A phenylalanine, the only aromatic residue in a helical patch of greasy and polar side chains, marks the binding site on the ArsR/SmtB family metalloregulator of Ectobacillus ponti. The binder is a nanobody, numbered sequentially along its chain rather than by an antibody scheme.

Target sequence: MAISKERFEEVADQLRVLSHPTRLQIMSLLFQNEKMNVSTIHATLDIPQSTASQHISKLKSAGLVQGTRDGLEILYEVNKENVQELKQAIQKAS

Starting nanobody: QVQLVETGGGLVQPGGSLRLSCTASGFTFSLGADTWYRQAPGKQRELVAVIFEPLGYTNYTDSVRGRFTISRDNTKNMVYLQMNSLKPEDTAVYYCNVPGGDSWGQGTQVTVSS

Every structure and outcome here is computed, with nothing measured in a lab. In the starting model, the binder's CDR2 loop lays V50, F52, P54, L55 and Y57 across the target, with F52 and P54 meeting that phenylalanine, F31. Binder A33 in CDR1 makes a backbone hydrogen bond to target S28, and binder P99 in CDR3 rests on target Q25 and S28. Each round makes replacements in the baseline, the best design so far.

Determine whether the CDR2 replacement L55V retains, exceeds or falls short of the baseline's modelled binding.

Prediction: It exceeds it, and L55V is kept. Leucine lies against target V83, L86 and K87, while valine holds the first two and trades K87 for I90. The shorter, branched side chain may fit this hydrophobic surface more neatly. Elsewhere, binder F52 loses touch with target S28, and binder Y57 swaps its hydrogen bond to target S19 for simple packing.

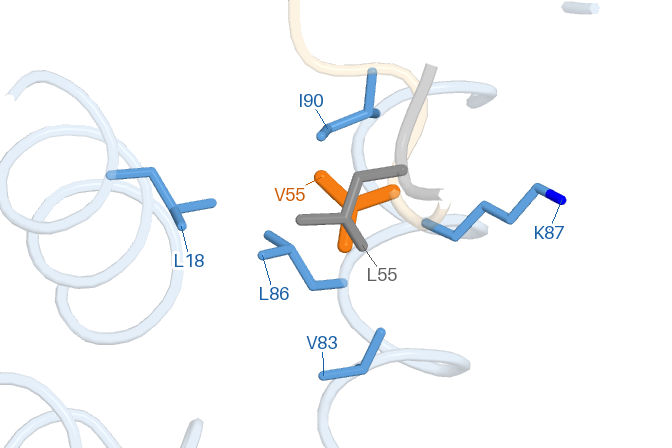
L55V near target V83, L86, K87 and I90, with the old side chain gray, the new one orange and target residues blue. In every panel, a dashed line is a polar contact in that particular model; some don't hold up in repeat predictions, and the text doesn't count them.

What is the binding verdict on P54V and V55E in CDR2, together with G100P in CDR3?

Prediction: Unfavorable, with much weaker binding, so the baseline stands. Beforehand, binder P54 rests on target F31, V55 on target V83, L86 and I90, and G100 grazes target Q25. The variant has no reliable pose from which to read contacts. A charge among greasy residues or altered loop shapes could be responsible, but the three effects cannot be separated.

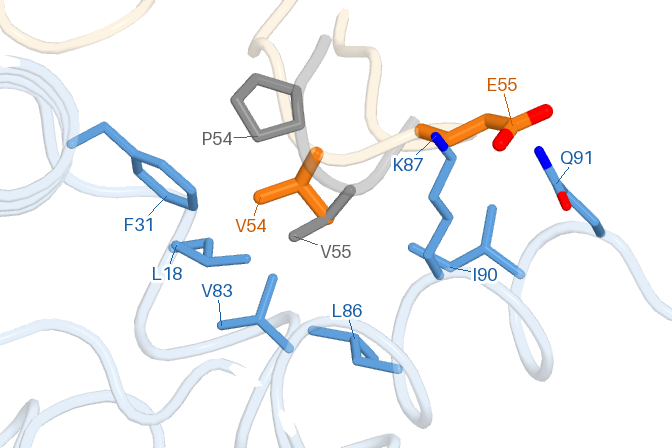
P54V and V55E laid onto the earlier pose, near target F31, V83, L86 and I90.

If P99L were made in CDR3, would you expect a stronger or weaker binder?

Prediction: Stronger, and P99L joins the baseline. Proline's contact at this stage is a backbone hydrogen bond to target Q25. Leucine instead packs against target L24 and Q25, and binder F52 regains target S28. The longer hydrocarbon side chain probably helps by covering more of this helix.

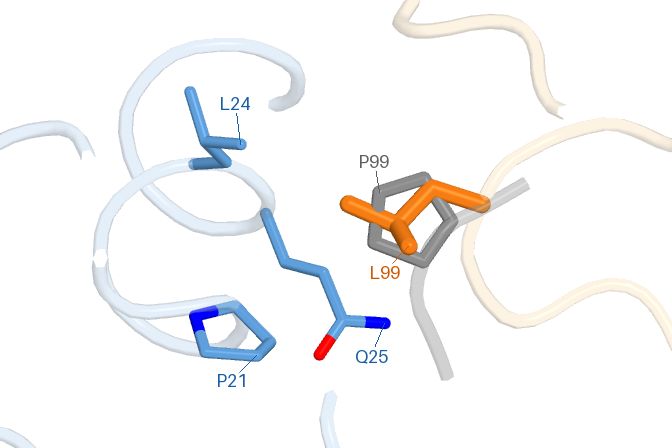
P99L beside target P21, L24 and Q25.

Say whether F52M, in CDR2, is expected to hurt or help binding.

Prediction: It hurts badly and is dropped. Binder F52 spans target L24, M27, S28 and F31, whereas the methionine variant cannot be placed with confidence. Methionine is also hydrophobic, which suggests that this central spot needs the broad, rigid shape of a ring.

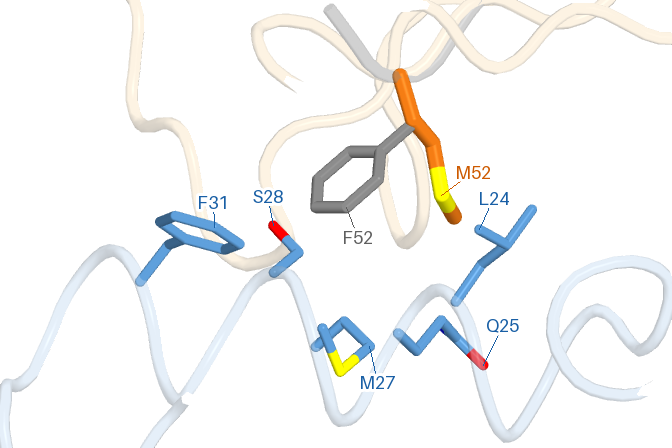
F52M overlaid on the earlier pose, among target L24, M27, S28 and F31.

Should I prioritize G32Y, in CDR1, when choosing which binders to make?

Prediction: Yes, binding rises, and G32Y is carried forward. Glycine only brushes target S28 and Q32, but tyrosine both lies against Q32 and hydrogen-bonds to it. A ring with a polar tip suits a glutamine neighbor. Backbone hydrogen bonds also appear from binder L31 to target S28 and from binder E53 to target K87, so the benefit may extend beyond the new side chain.

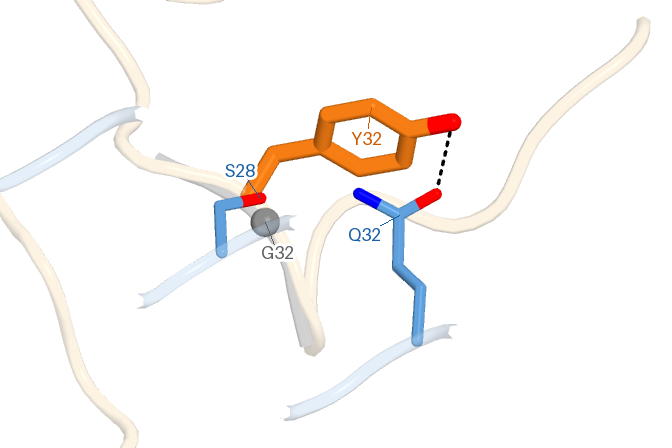
G32Y next to target S28 and Q32.

Does the CDR2 replacement P54I retain, exceed or fall short of the baseline's modelled binding?

Prediction: It falls far short and is discarded. Binder P54 sits against target F31, and with isoleucine no dependable pose emerges. Proline packs well on aromatic rings and restricts the backbone, and another greasy side chain may be unable to do both jobs.

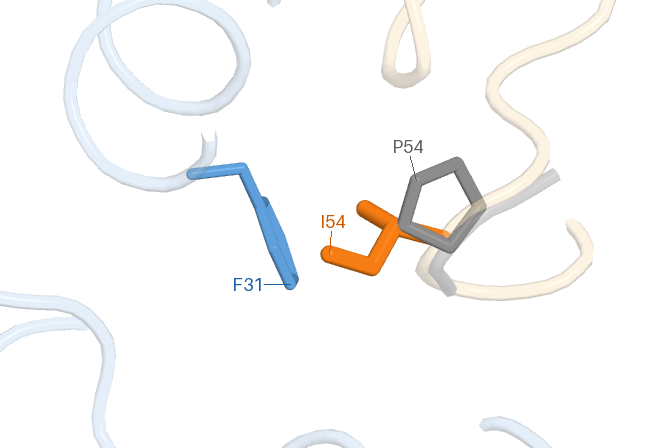
P54I superposed on the earlier pose, beside target F31.

What is the binding verdict on G56E, in CDR2?

Prediction: Unfavorable, with far weaker binding, so glycine stays. It makes only glancing contact with target K87 and I90. Glutamate adds a hydrogen bond to target Q91, and binder V55 picks up target I90. However, both backbone bonds that arrived with G32Y disappear, as does the packing of binder Y57 on target S19. A side chain here seems to shift the loop at a cost that one new bond cannot repay.

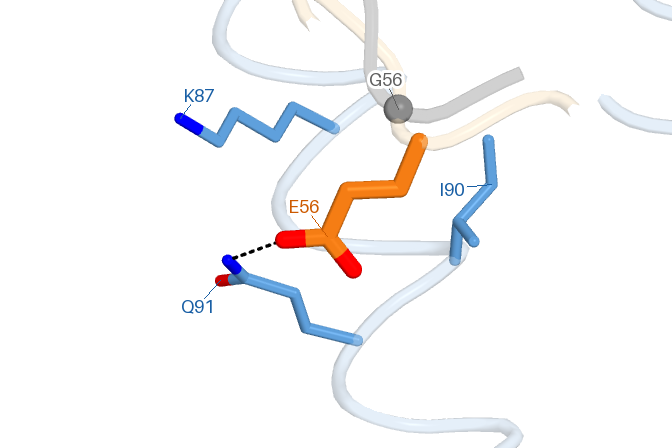
G56E near target K87, I90 and Q91.

If V55R were made in CDR2, would you expect a stronger or weaker binder?

Prediction: Much weaker, and the baseline is unchanged. In the current model, binder V55 nestles against target L18, F31 and V83. The arginine variant finds no convincing pose, plausibly because a long, charged side chain is ill suited to those nonpolar neighbors.

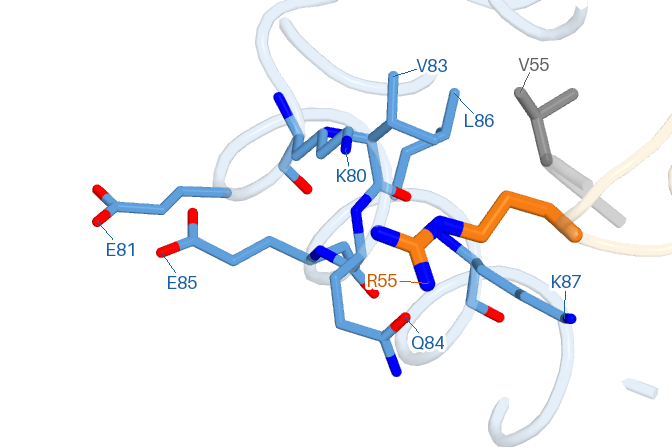
V55R laid onto the earlier pose, near target V83, Q84, L86 and K87.

Say whether V50I, P54L and Y57G, all in CDR2, are together expected to hurt or help binding.

Prediction: They hurt severely, and none is kept. In the baseline, binder V50 skims target L24, P54 meets target F31, and Y57 covers target L18, S19 and L24. The variant's placement is too uncertain to give contacts. Losing the proline echoes P54I, and glycine removes a whole ring, but no single replacement can be blamed.

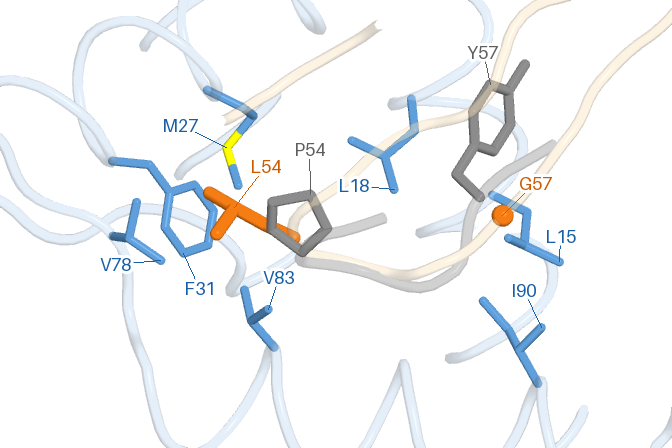
P54L and Y57G overlaid on the earlier pose, with target L15, L18, M27 and F31 among the residues drawn.

Should I prioritize A33V with D34M, both in CDR1?

Prediction: Yes, binding rises, and both enter the baseline. Alanine hardly reaches target L24 and S28, while valine settles against L24, a natural hydrophobic pairing. Binder Y57 also recovers its hydrogen bond to target S19. Binder position 34 has no consistent target contact as either residue. Valine offers the more visible explanation, though the pair is only tested together.

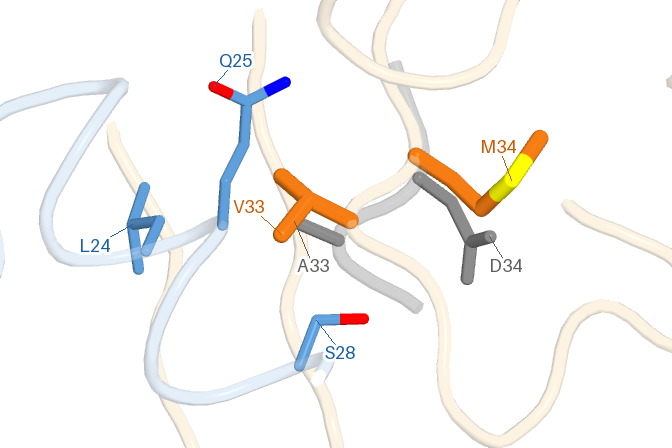
A33V and D34M, with target L24, Q25 and S28.

Determine whether S30R and L31N in CDR1, with D102K in CDR3, retain, exceed or fall short of the baseline's modelled binding.

Prediction: They exceed it, and all three are adopted. Binder positions 30 and 102 make no lasting contact before or after. Binder N31 keeps leucine's backbone hydrogen bond to target S28 and its packing on target F31, but gives up target Q32. The contacts do not explain the gain, and no one replacement can take the credit.

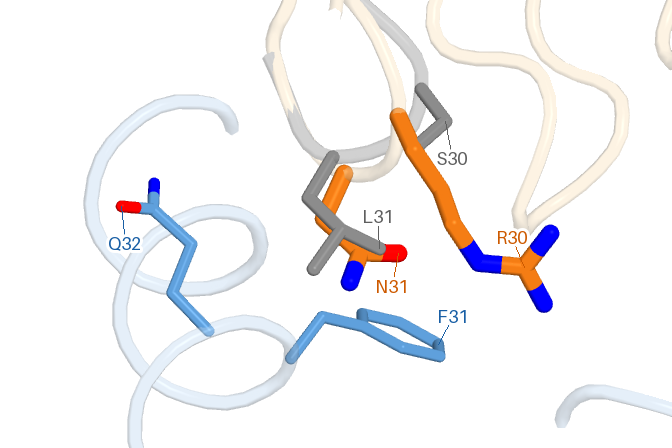
L31N and S30R, with target F31 and Q32.

What is the binding verdict on Y57R, in CDR2?

Prediction: Unfavorable, with much weaker binding, so tyrosine remains. Binder Y57 lies across target L18, S19 and L24 and hydrogen-bonds to S19. With arginine, the complex has no trustworthy pose. Arginine can donate hydrogen bonds, but its charge is probably a poor match for the two leucines.

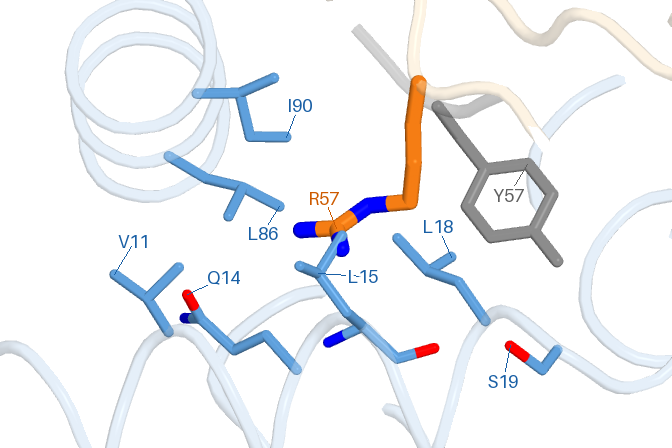
Y57R superposed on the earlier pose, near target L15, L18 and S19.

If G100D were made in CDR3, would you expect a stronger or weaker binder?

Prediction: Neither; it is comparable to before, and the baseline keeps glycine. Aspartate turns a faint contact with target Q25 into a hydrogen bond. That bond may add little because both polar groups could otherwise bond with water.

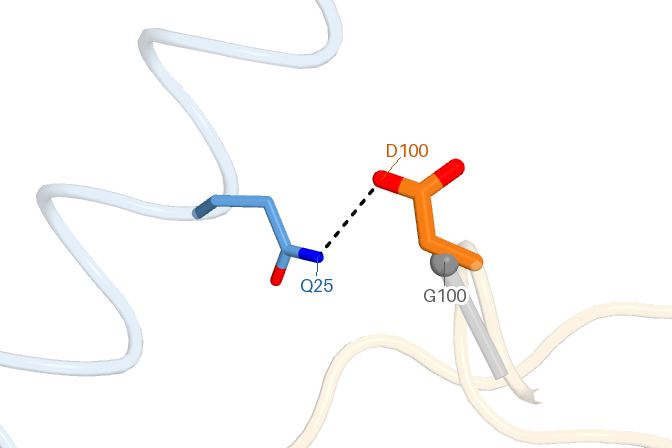
G100D beside target Q25.

Say whether N31W in CDR1, V55Y in CDR2 and G100N in CDR3 are together expected to hurt or help binding.

Prediction: They hurt greatly and are set aside. Binder W31 keeps asparagine's contacts with target S28 and F31 and adds Q32. Where valine touches target F31 and V83, binder Y55 reaches L18, L24, V83, L86 and K87. Binder N100 packs and hydrogen-bonds with target Q25, which glycine only grazes.

Despite these additions, binder E53 loses its backbone bond to target K87, and binder Y57 its bond to target S19. The added bulk may push CDR2 out of position, though the culprit is not isolated.

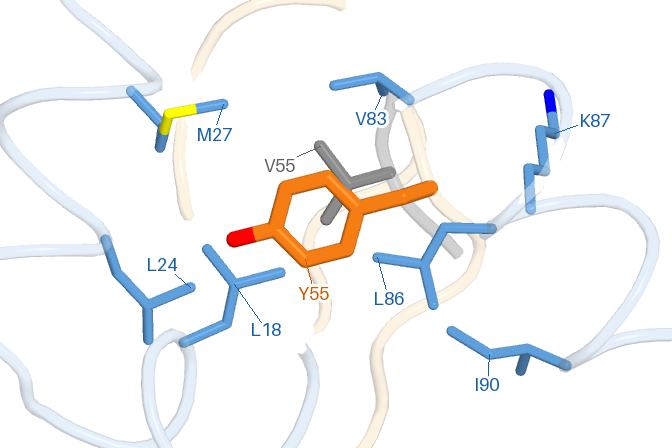
V55Y among target L18, L24, V83, L86 and K87.

Should I prioritize Y57K, in CDR2?

Prediction: No, binding falls sharply, and the baseline holds. Tyrosine rests on target L18, S19 and L24 and bonds to S19, whereas the lysine variant cannot be positioned reliably. As with arginine, a flexible, positively charged chain appears to be a poor substitute for the ring.

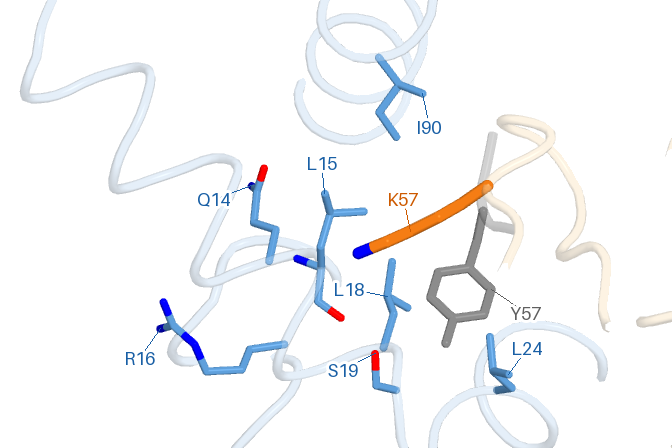
Y57K laid onto the earlier pose, near target L15, L18, S19 and L24.

Does Y57F, in CDR2, retain, exceed or fall short of the baseline's modelled binding?

Prediction: It retains it, and with no clear gain the baseline keeps tyrosine. Phenylalanine preserves the packing on target L18, S19 and L24 but lacks the hydrogen bond to S19. Alongside the arginine and lysine results, this suggests that the ring matters and the hydroxyl is optional.

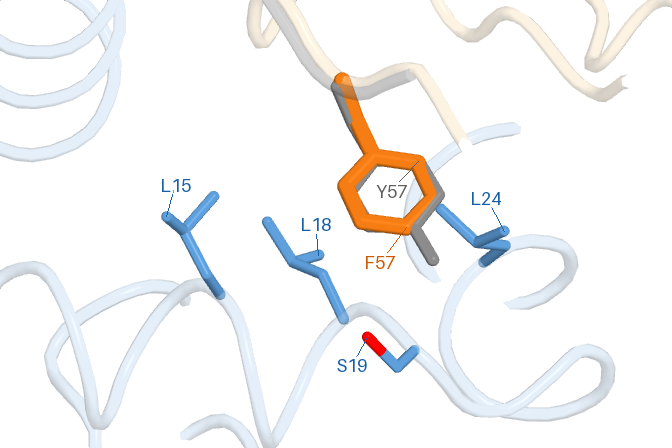
Y57F beside target L18, S19 and L24.

The best design overall carries S30R, L31N, G32Y, A33V, D34M, L55V, P99L and D102K. Its interface is modelled with confidence, and it is predicted to bind far better than the starting nanobody.

Final nanobody: QVQLVETGGGLVQPGGSLRLSCTASGFTFRNYVMTWYRQAPGKQRELVAVIFEPVGYTNYTDSVRGRFTISRDNTKNMVYLQMNSLKPEDTAVYYCNVLGGKSWGQGTQVTVSS

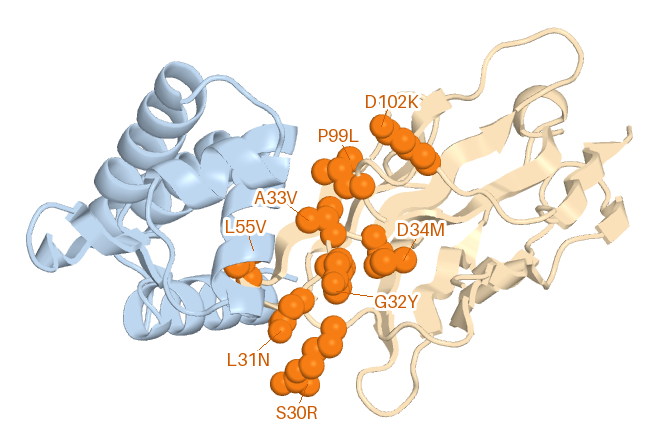
The whole final complex, with the target pale blue, the binder pale orange and side chains that differ from the start as orange spheres.

For this target, the predictions favor a closely fitted, hydrophobic CDR2. The binder needs an aromatic ring at 52 over target L24, M27, S28 and F31, and another at 57, tyrosine or phenylalanine, over target L18, S19 and L24. Between them, the models favor proline at 54 against target F31, a compact valine at 55 against target F31 and V83, and glycine at 56. Binder E53 supplies a backbone hydrogen bond and a salt bridge to target K87 in the final model, though it is never varied.

Around that core, the predictions favor binder Y32 for target Q32 and binder L99, which ends up against target P21 and Q25. Binder V33 on target L24 and binder N31 on target S28 and F31 also belong to the interface, but their support comes only from combined replacements.

The models argue against methionine at binder position 52, giving up the proline at 54, and charged side chains at 55, 56 or 57. They also warn against chasing extra contacts, since a new hydrogen bond to target Q25 brings no predicted gain, and variants that add contacts while disturbing existing hydrogen bonds around CDR2 can fare far worse.